Designing a minibinder for Tupanvirus protein translation factor SUI1-like 2

Target sequence: MQDEITFDPILDLANSLAKTNDKVHIRIKQRNGKKSTTTVENLPKNLNIQTIAKKMRKTFHCNGAVQTNDDGSHIMLFGDQRLTAKNFLINNKIVEEANISVHGY

Starting binder sequence: SVIIPEEEIPDFIKDMDVPPEKQDQAAERAIEVIEEVQAQQGQQQNPDGTYTFKSFDELADILDRVADEVANS

The target site spans strand residues, including K29, R31, T37, G64 to T68 and M76 to F78, the loop from H61 to N63, and a helix bearing R57. The binder meets it with a short first strand, its first and third helices, and loop residue M16. All structures and binding outcomes here are computed predictions, not measurements.

Substitutions are always in the binder, and the residues they contact belong to the target. Each mutant is compared with the parent, the best design so far.

1. In the binder's third helix, F56 lies against T37, G64, A65, M76 and F78 and has a backbone hydrogen bond to Q67, while D57 forms a salt bridge with K29. Would one expect F56K with D57M to bind less well than the parent? Result: Yes, far weaker binding is expected. No reliable complex emerges. Placing a charge on a largely nonpolar patch and losing a salt bridge could both contribute.

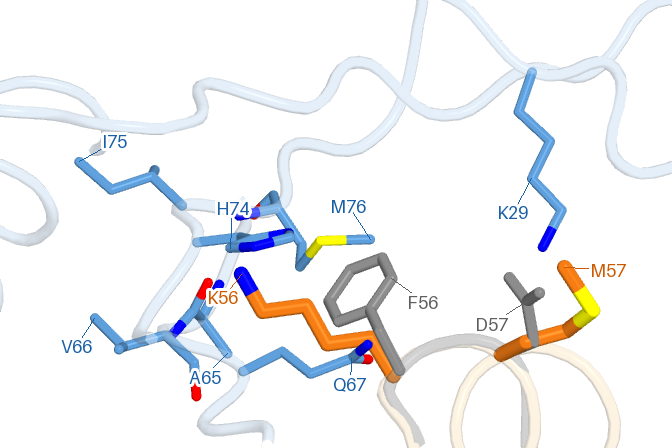
F56K and D57M overlaid on the parent's pose, with old side chains gray, new ones orange, and target residues including K29, A65 and M76 blue. Here and below, any dashes link polar atoms that lie close in one sampled model; the text follows the consensus of the predictions, so the two can differ.

2. Binder V2 rests on Q67, F56 covers the patch around M76, and D57 pairs with K29. Are V2I, F56V and D57P together a gain or a loss? Result: A large predicted loss. The binder cannot be placed with confidence. Valine may be too small for the patch, and proline may disturb the helix, but the effects cannot be separated.

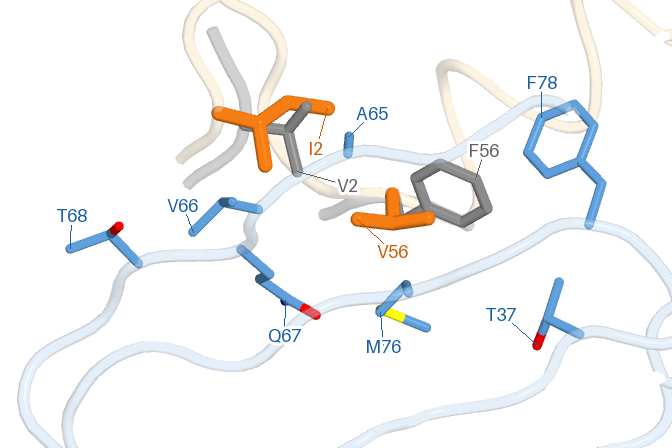
F56V and V2I, with target A65, Q67, M76 and F78.

3. D57Y replaces only the aspartate that pairs with K29. Is it worth making? Result: Not for binding; little change is expected, and the parent stays. The tyrosine lies against K29, T37 and M76, so its packing may compensate for the lost salt bridge.

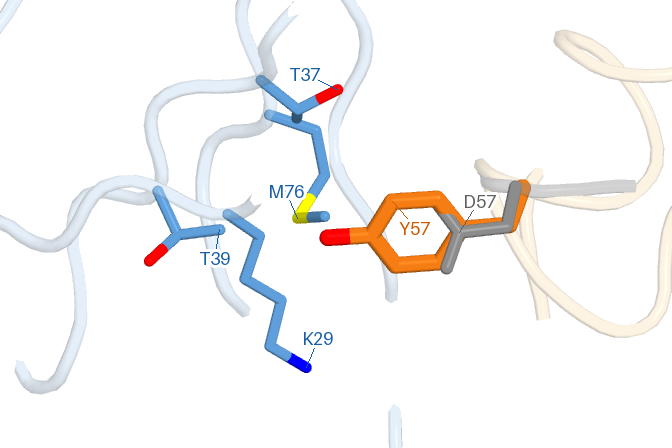
D57Y, with target K29, T37, T39 and M76.

4. Binder M16 and F56 both touch target F78. What is the net effect of M16S with F56H? Result: A large net loss in predicted binding. The mutant has no dependable bound position. Both new side chains are smaller and more polar, which probably weakens hydrophobic packing around F78.

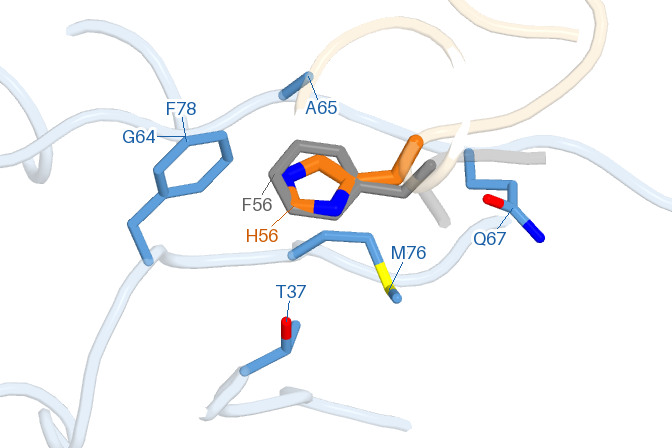
F56H, with target T37, G64, A65, M76 and F78.

5. Neither Q38, in the binder's second helix, nor its loop residue K54 touches the target consistently. Does Q38L with K54Y strengthen binding? Result: Yes, stronger binding is predicted, and this mutant becomes the parent. Neither new residue makes a steady contact, so direct contacts do not explain the gain. Elsewhere, binder E8 gains a salt bridge with target K54. Binder F12 leaves G64 and F78 for R57, and gains a backbone hydrogen bond to N63 as binder D11 loses one.

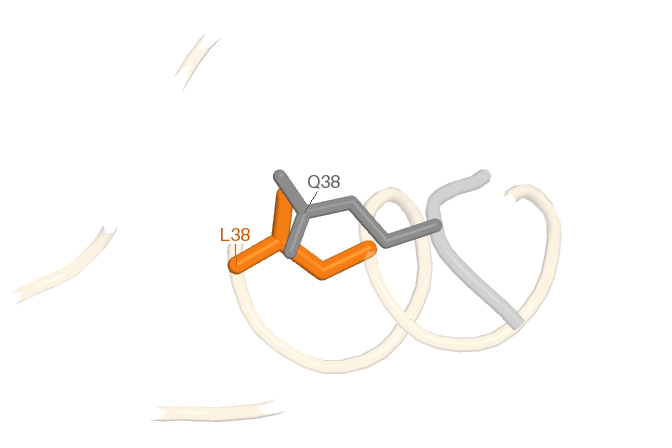
Q38L, with no target residue near enough to draw.

6. Binder S1 shares a backbone hydrogen bond with T68, D15 in the first helix touches C62, and F56 now also reaches L77. Would one expect S1N, D15E and F56L together to bind less well than the parent? Result: Yes, weaker binding is expected. N1 keeps the backbone bond, and E15 contacts H61, C62 and N63. L56 retains G64, A65, M76 and F78 but loses T37, L77 and the Q67 bond, a plausible source of the decline. Binder E8 also loses its bridge to target K54.

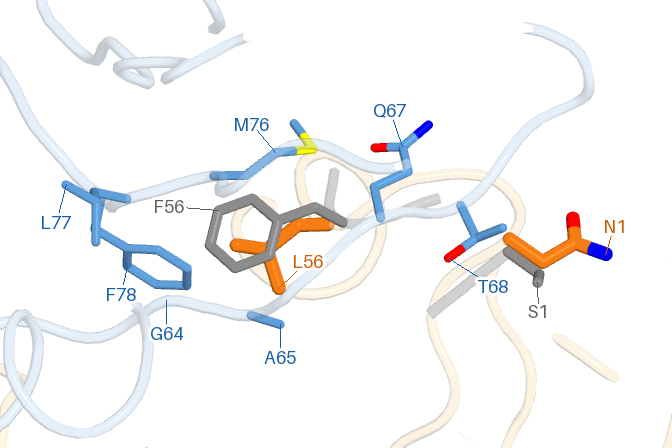
F56L and S1N, with target A65, Q67, T68, M76 and F78.

7. F56L alone replaces the ring covering the M76 patch with a branched aliphatic side chain. Is that a gain or a loss? Result: A large loss, as modelled. The same contacts disappear as in the previous mutant, suggesting that hydrophobicity is insufficient without the ring's size and shape. That mutant's milder decline hints that S1N, D15E or both offset some of the damage.

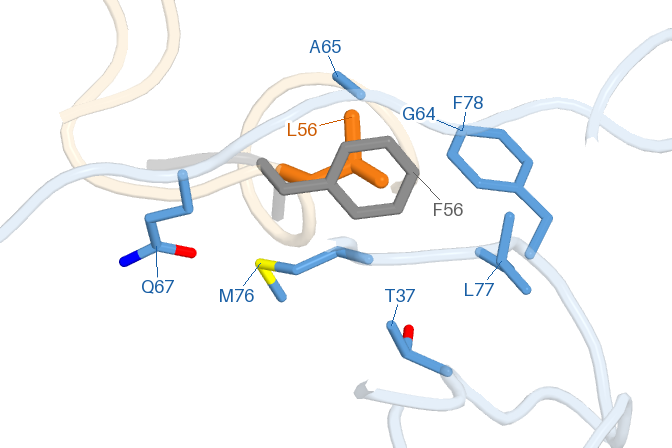
F56L, with target T37, Q67, M76, L77 and F78.

8. Binder loop residue S55 only grazes Q67. Is S55E worth making? Result: Probably, yes. A gain in binding is predicted, and the substitution is carried forward. E55 lightly touches K29 and Q67, while binder E8 loses its bridge to target K54 and F56 loses contact with L77. Attraction between glutamate and K29 may help, although no steady salt bridge appears.

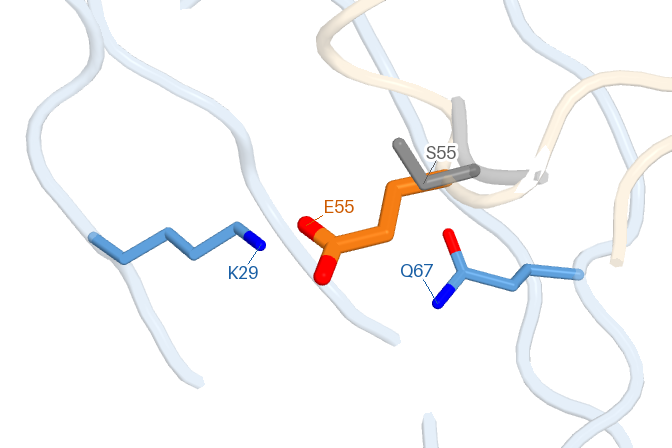
S55E, with target K29 and Q67.

9. Binder F12 contacts R57 and N63, D15 brushes the H61 to N63 loop, and F56 occupies its patch. What is the net effect of F12W, D15K and F56N? Result: A large computed loss. No convincing complex forms. Losing the ring at position 56 is a likely cause, though the bulkier W12 or the reversed charge at 15 could contribute.

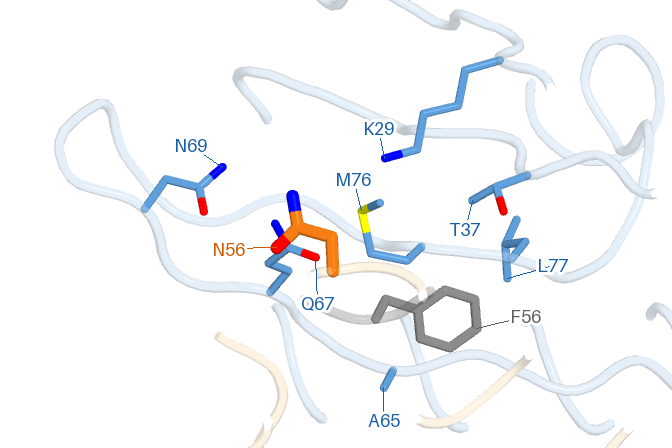
F56N overlaid on the parent's pose, with target T37, A65, Q67 and M76.

10. F56K alone puts lysine where phenylalanine meets T37, G64, A65, M76 and F78. Does it strengthen binding? Result: No, predicted binding weakens sharply. The binder's placement becomes uncertain even with D57 intact. A flexible, charged side chain is probably a poor substitute for a flat ring on this surface.

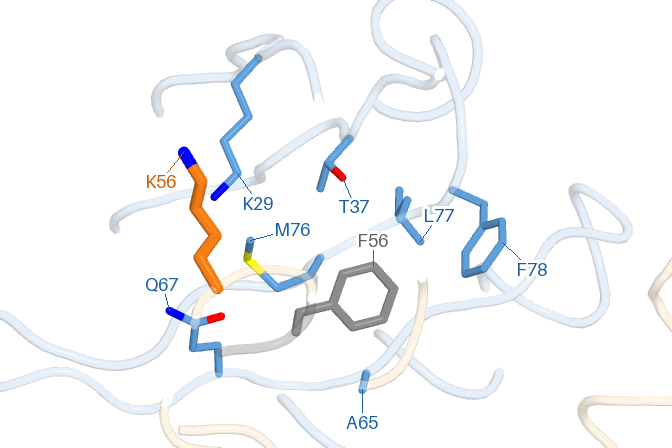
F56K overlaid on the parent's pose, with target K29, T37, M76 and F78.

11. Binder V2 rests against Q67, which Y54 only skims. Would one expect V2T with Y54P to bind less well than the parent? Result: No, comparable binding is expected, and the parent is kept. T2 lightly touches A65, V66 and Q67, and P54 makes no lasting contact. Threonine's resemblance to valine in shape may explain the tolerance, and the ring at 54 appears dispensable here.

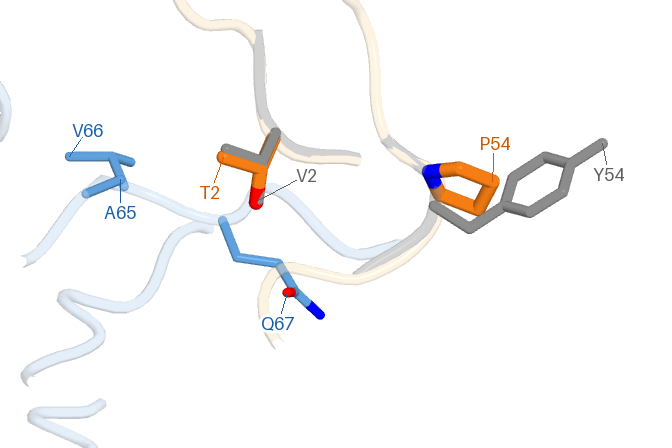
V2T and Y54P, with target A65, V66 and Q67.

12. Binder V2 contacts Q67, while D11 makes only glancing contact with R57 and N63. Is V2Y with D11Y a gain or a loss? Result: A large predicted loss. No trustworthy bound arrangement is found. Tyrosine might crowd the strand pairing at position 2, or removing the negative charge near R57 might hurt; neither substitution is tested alone.

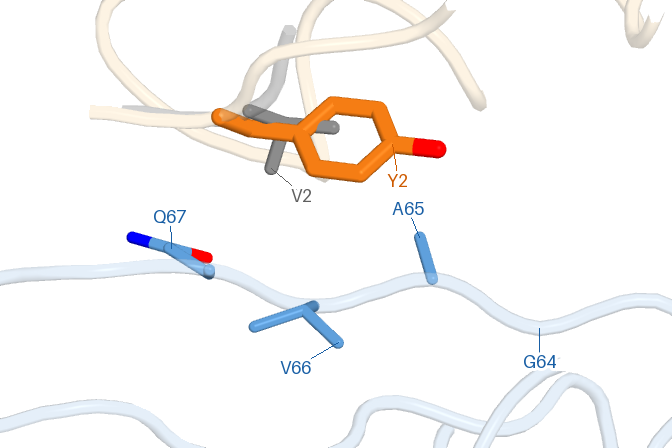
V2Y, with target G64, A65, V66 and Q67.

13. Binder S1 bonds to the T68 backbone, and D15 grazes the target's H61 to N63 loop. In the third helix, binder D61 has a salt bridge with R31 and a hydrogen bond to N32. Are S1P, D15L and D61N worth making? Result: Probably, yes. Binding is predicted to improve, and this mutant becomes the parent. P1 keeps the backbone bond and adds packing against T68, L15 settles against H61, C62 and N63, and N61 has just a hydrogen bond to R31. The added packing may outweigh the lost polar contacts, but no single substitution can take the credit.

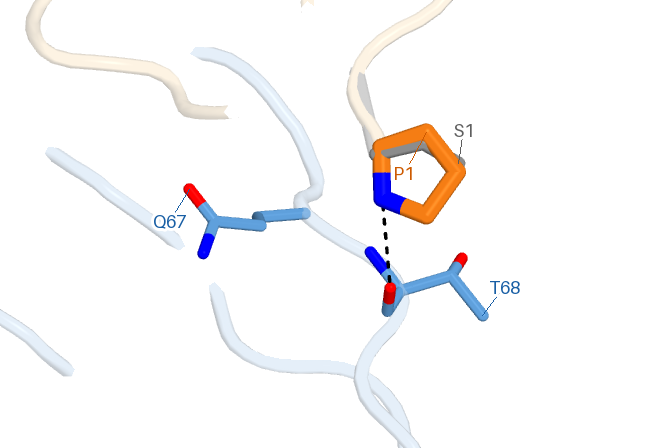
S1P, with target Q67 and T68.

14. Binder F12 lies against R57 and N63, M16 touches F78, and E55 brushes Q67. What is the net effect of F12L, M16E and E55D? Result: A large net loss in modelled binding. The complex is too uncertain for contacts to be assigned. One possible cause is the charge that M16E brings beside the nonpolar F78.

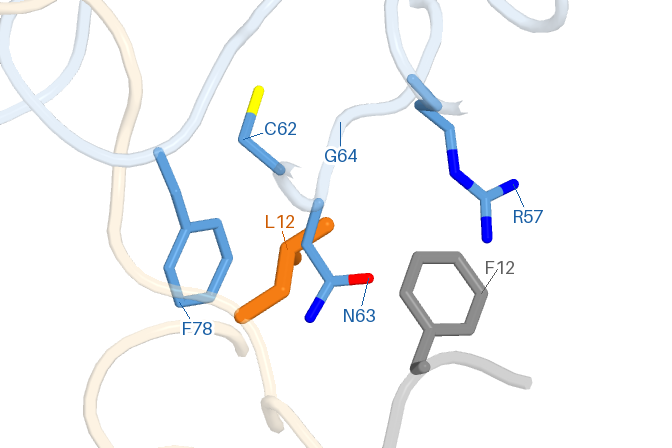
F12L overlaid on the parent's pose, with target R57, N63, G64 and F78.

15. F12L alone changes the first-helix residue that meets R57 and N63. Does it strengthen binding? Result: No, predicted binding roughly matches the parent, which stays. L12 keeps the R57 contact and the backbone bond to N63. Binder E8 gains a salt bridge with R57, L15 trades C62 for R57, and F56 regains L77. The ring at 12 thus seems optional, which points to M16E, E55D or the combination as the previous mutant's problem.

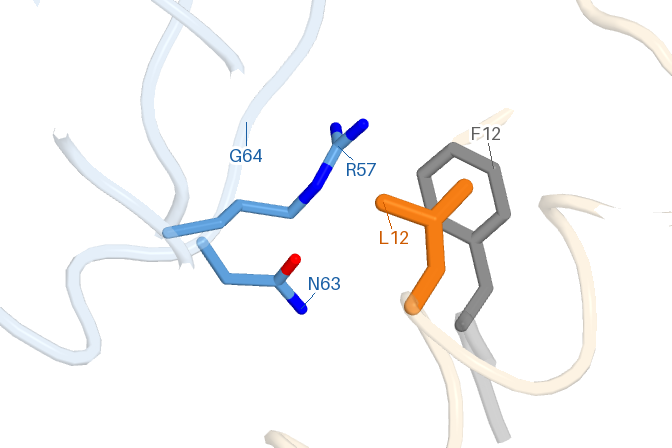
F12L, with target R57, N63 and G64.

16. Binder L15 sits against target H61, C62 and N63, and binder N61 hydrogen-bonds to R31. Would one expect L15F with N61A to bind less well than the parent? Result: Yes, weaker binding is expected. F15 touches the same loop residues, while A61 has no steady contact. The missing hydrogen bond may explain the decline, though a poorer fit of phenylalanine cannot be excluded.

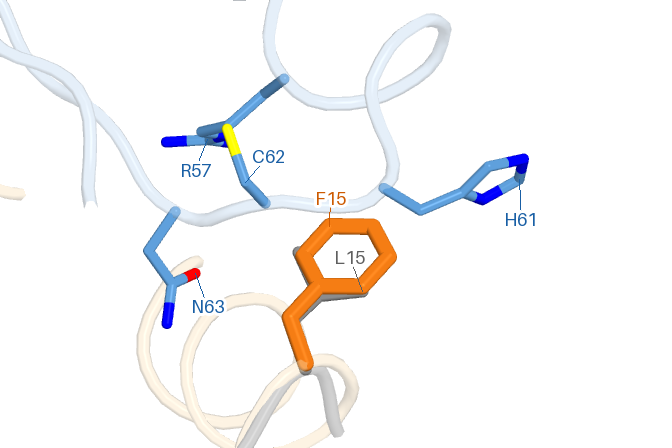
L15F, with target R57, H61, C62 and N63.

The best design overall is mutant 13, which carries S1P, D15L, Q38L, K54Y, S55E and D61N. Its interface is modelled with confidence, and it is predicted to bind far better than the starting design.

Final binder sequence: PVIIPEEEIPDFIKLMDVPPEKQDQAAERAIEVIEEVLAQQGQQQNPDGTYTFYEFDELANILDRVADEVANS

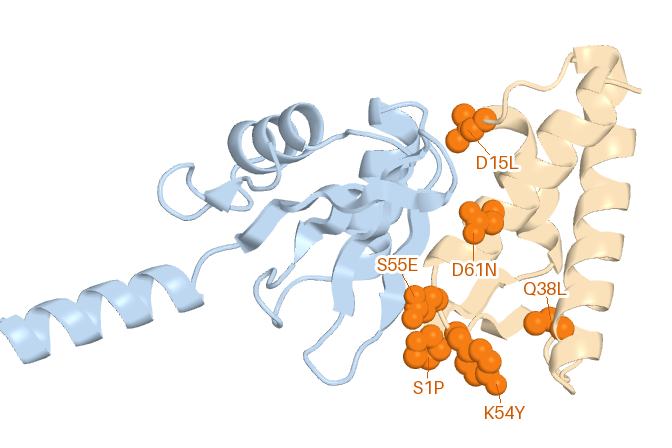
The whole final complex, with the target pale blue, the binder pale orange, and side chains that differ from the start as orange spheres.

Above all, the predictions favor phenylalanine at binder position 56, covering target T37, G64, A65, M76 and F78. Leucine or lysine alone causes a large predicted loss, and every combination that replaces it also fares worse. Nonpolar binder residues M16, A60 and L63 complete the packing around F78. Making position 16 polar looks risky, although it is tested only alongside other substitutions.

Near the target's basic residues, the favored design is acidic or polar: E55 lies near K29, D57 pairs with K29, N61 bonds to R31, and D64 pairs with R31 and K35. Position 57 also tolerates tyrosine.

At the edges, the predictions favor a backbone bond from position 1 to T68, a compact side chain at 2, and phenylalanine or leucine at 12 against R57. P1 and L15 are favored as a set with N61, and L38 and Y54 as a pair. Tyrosines at 2 and 11 together are best avoided, as is phenylalanine at 15 combined with alanine at 61.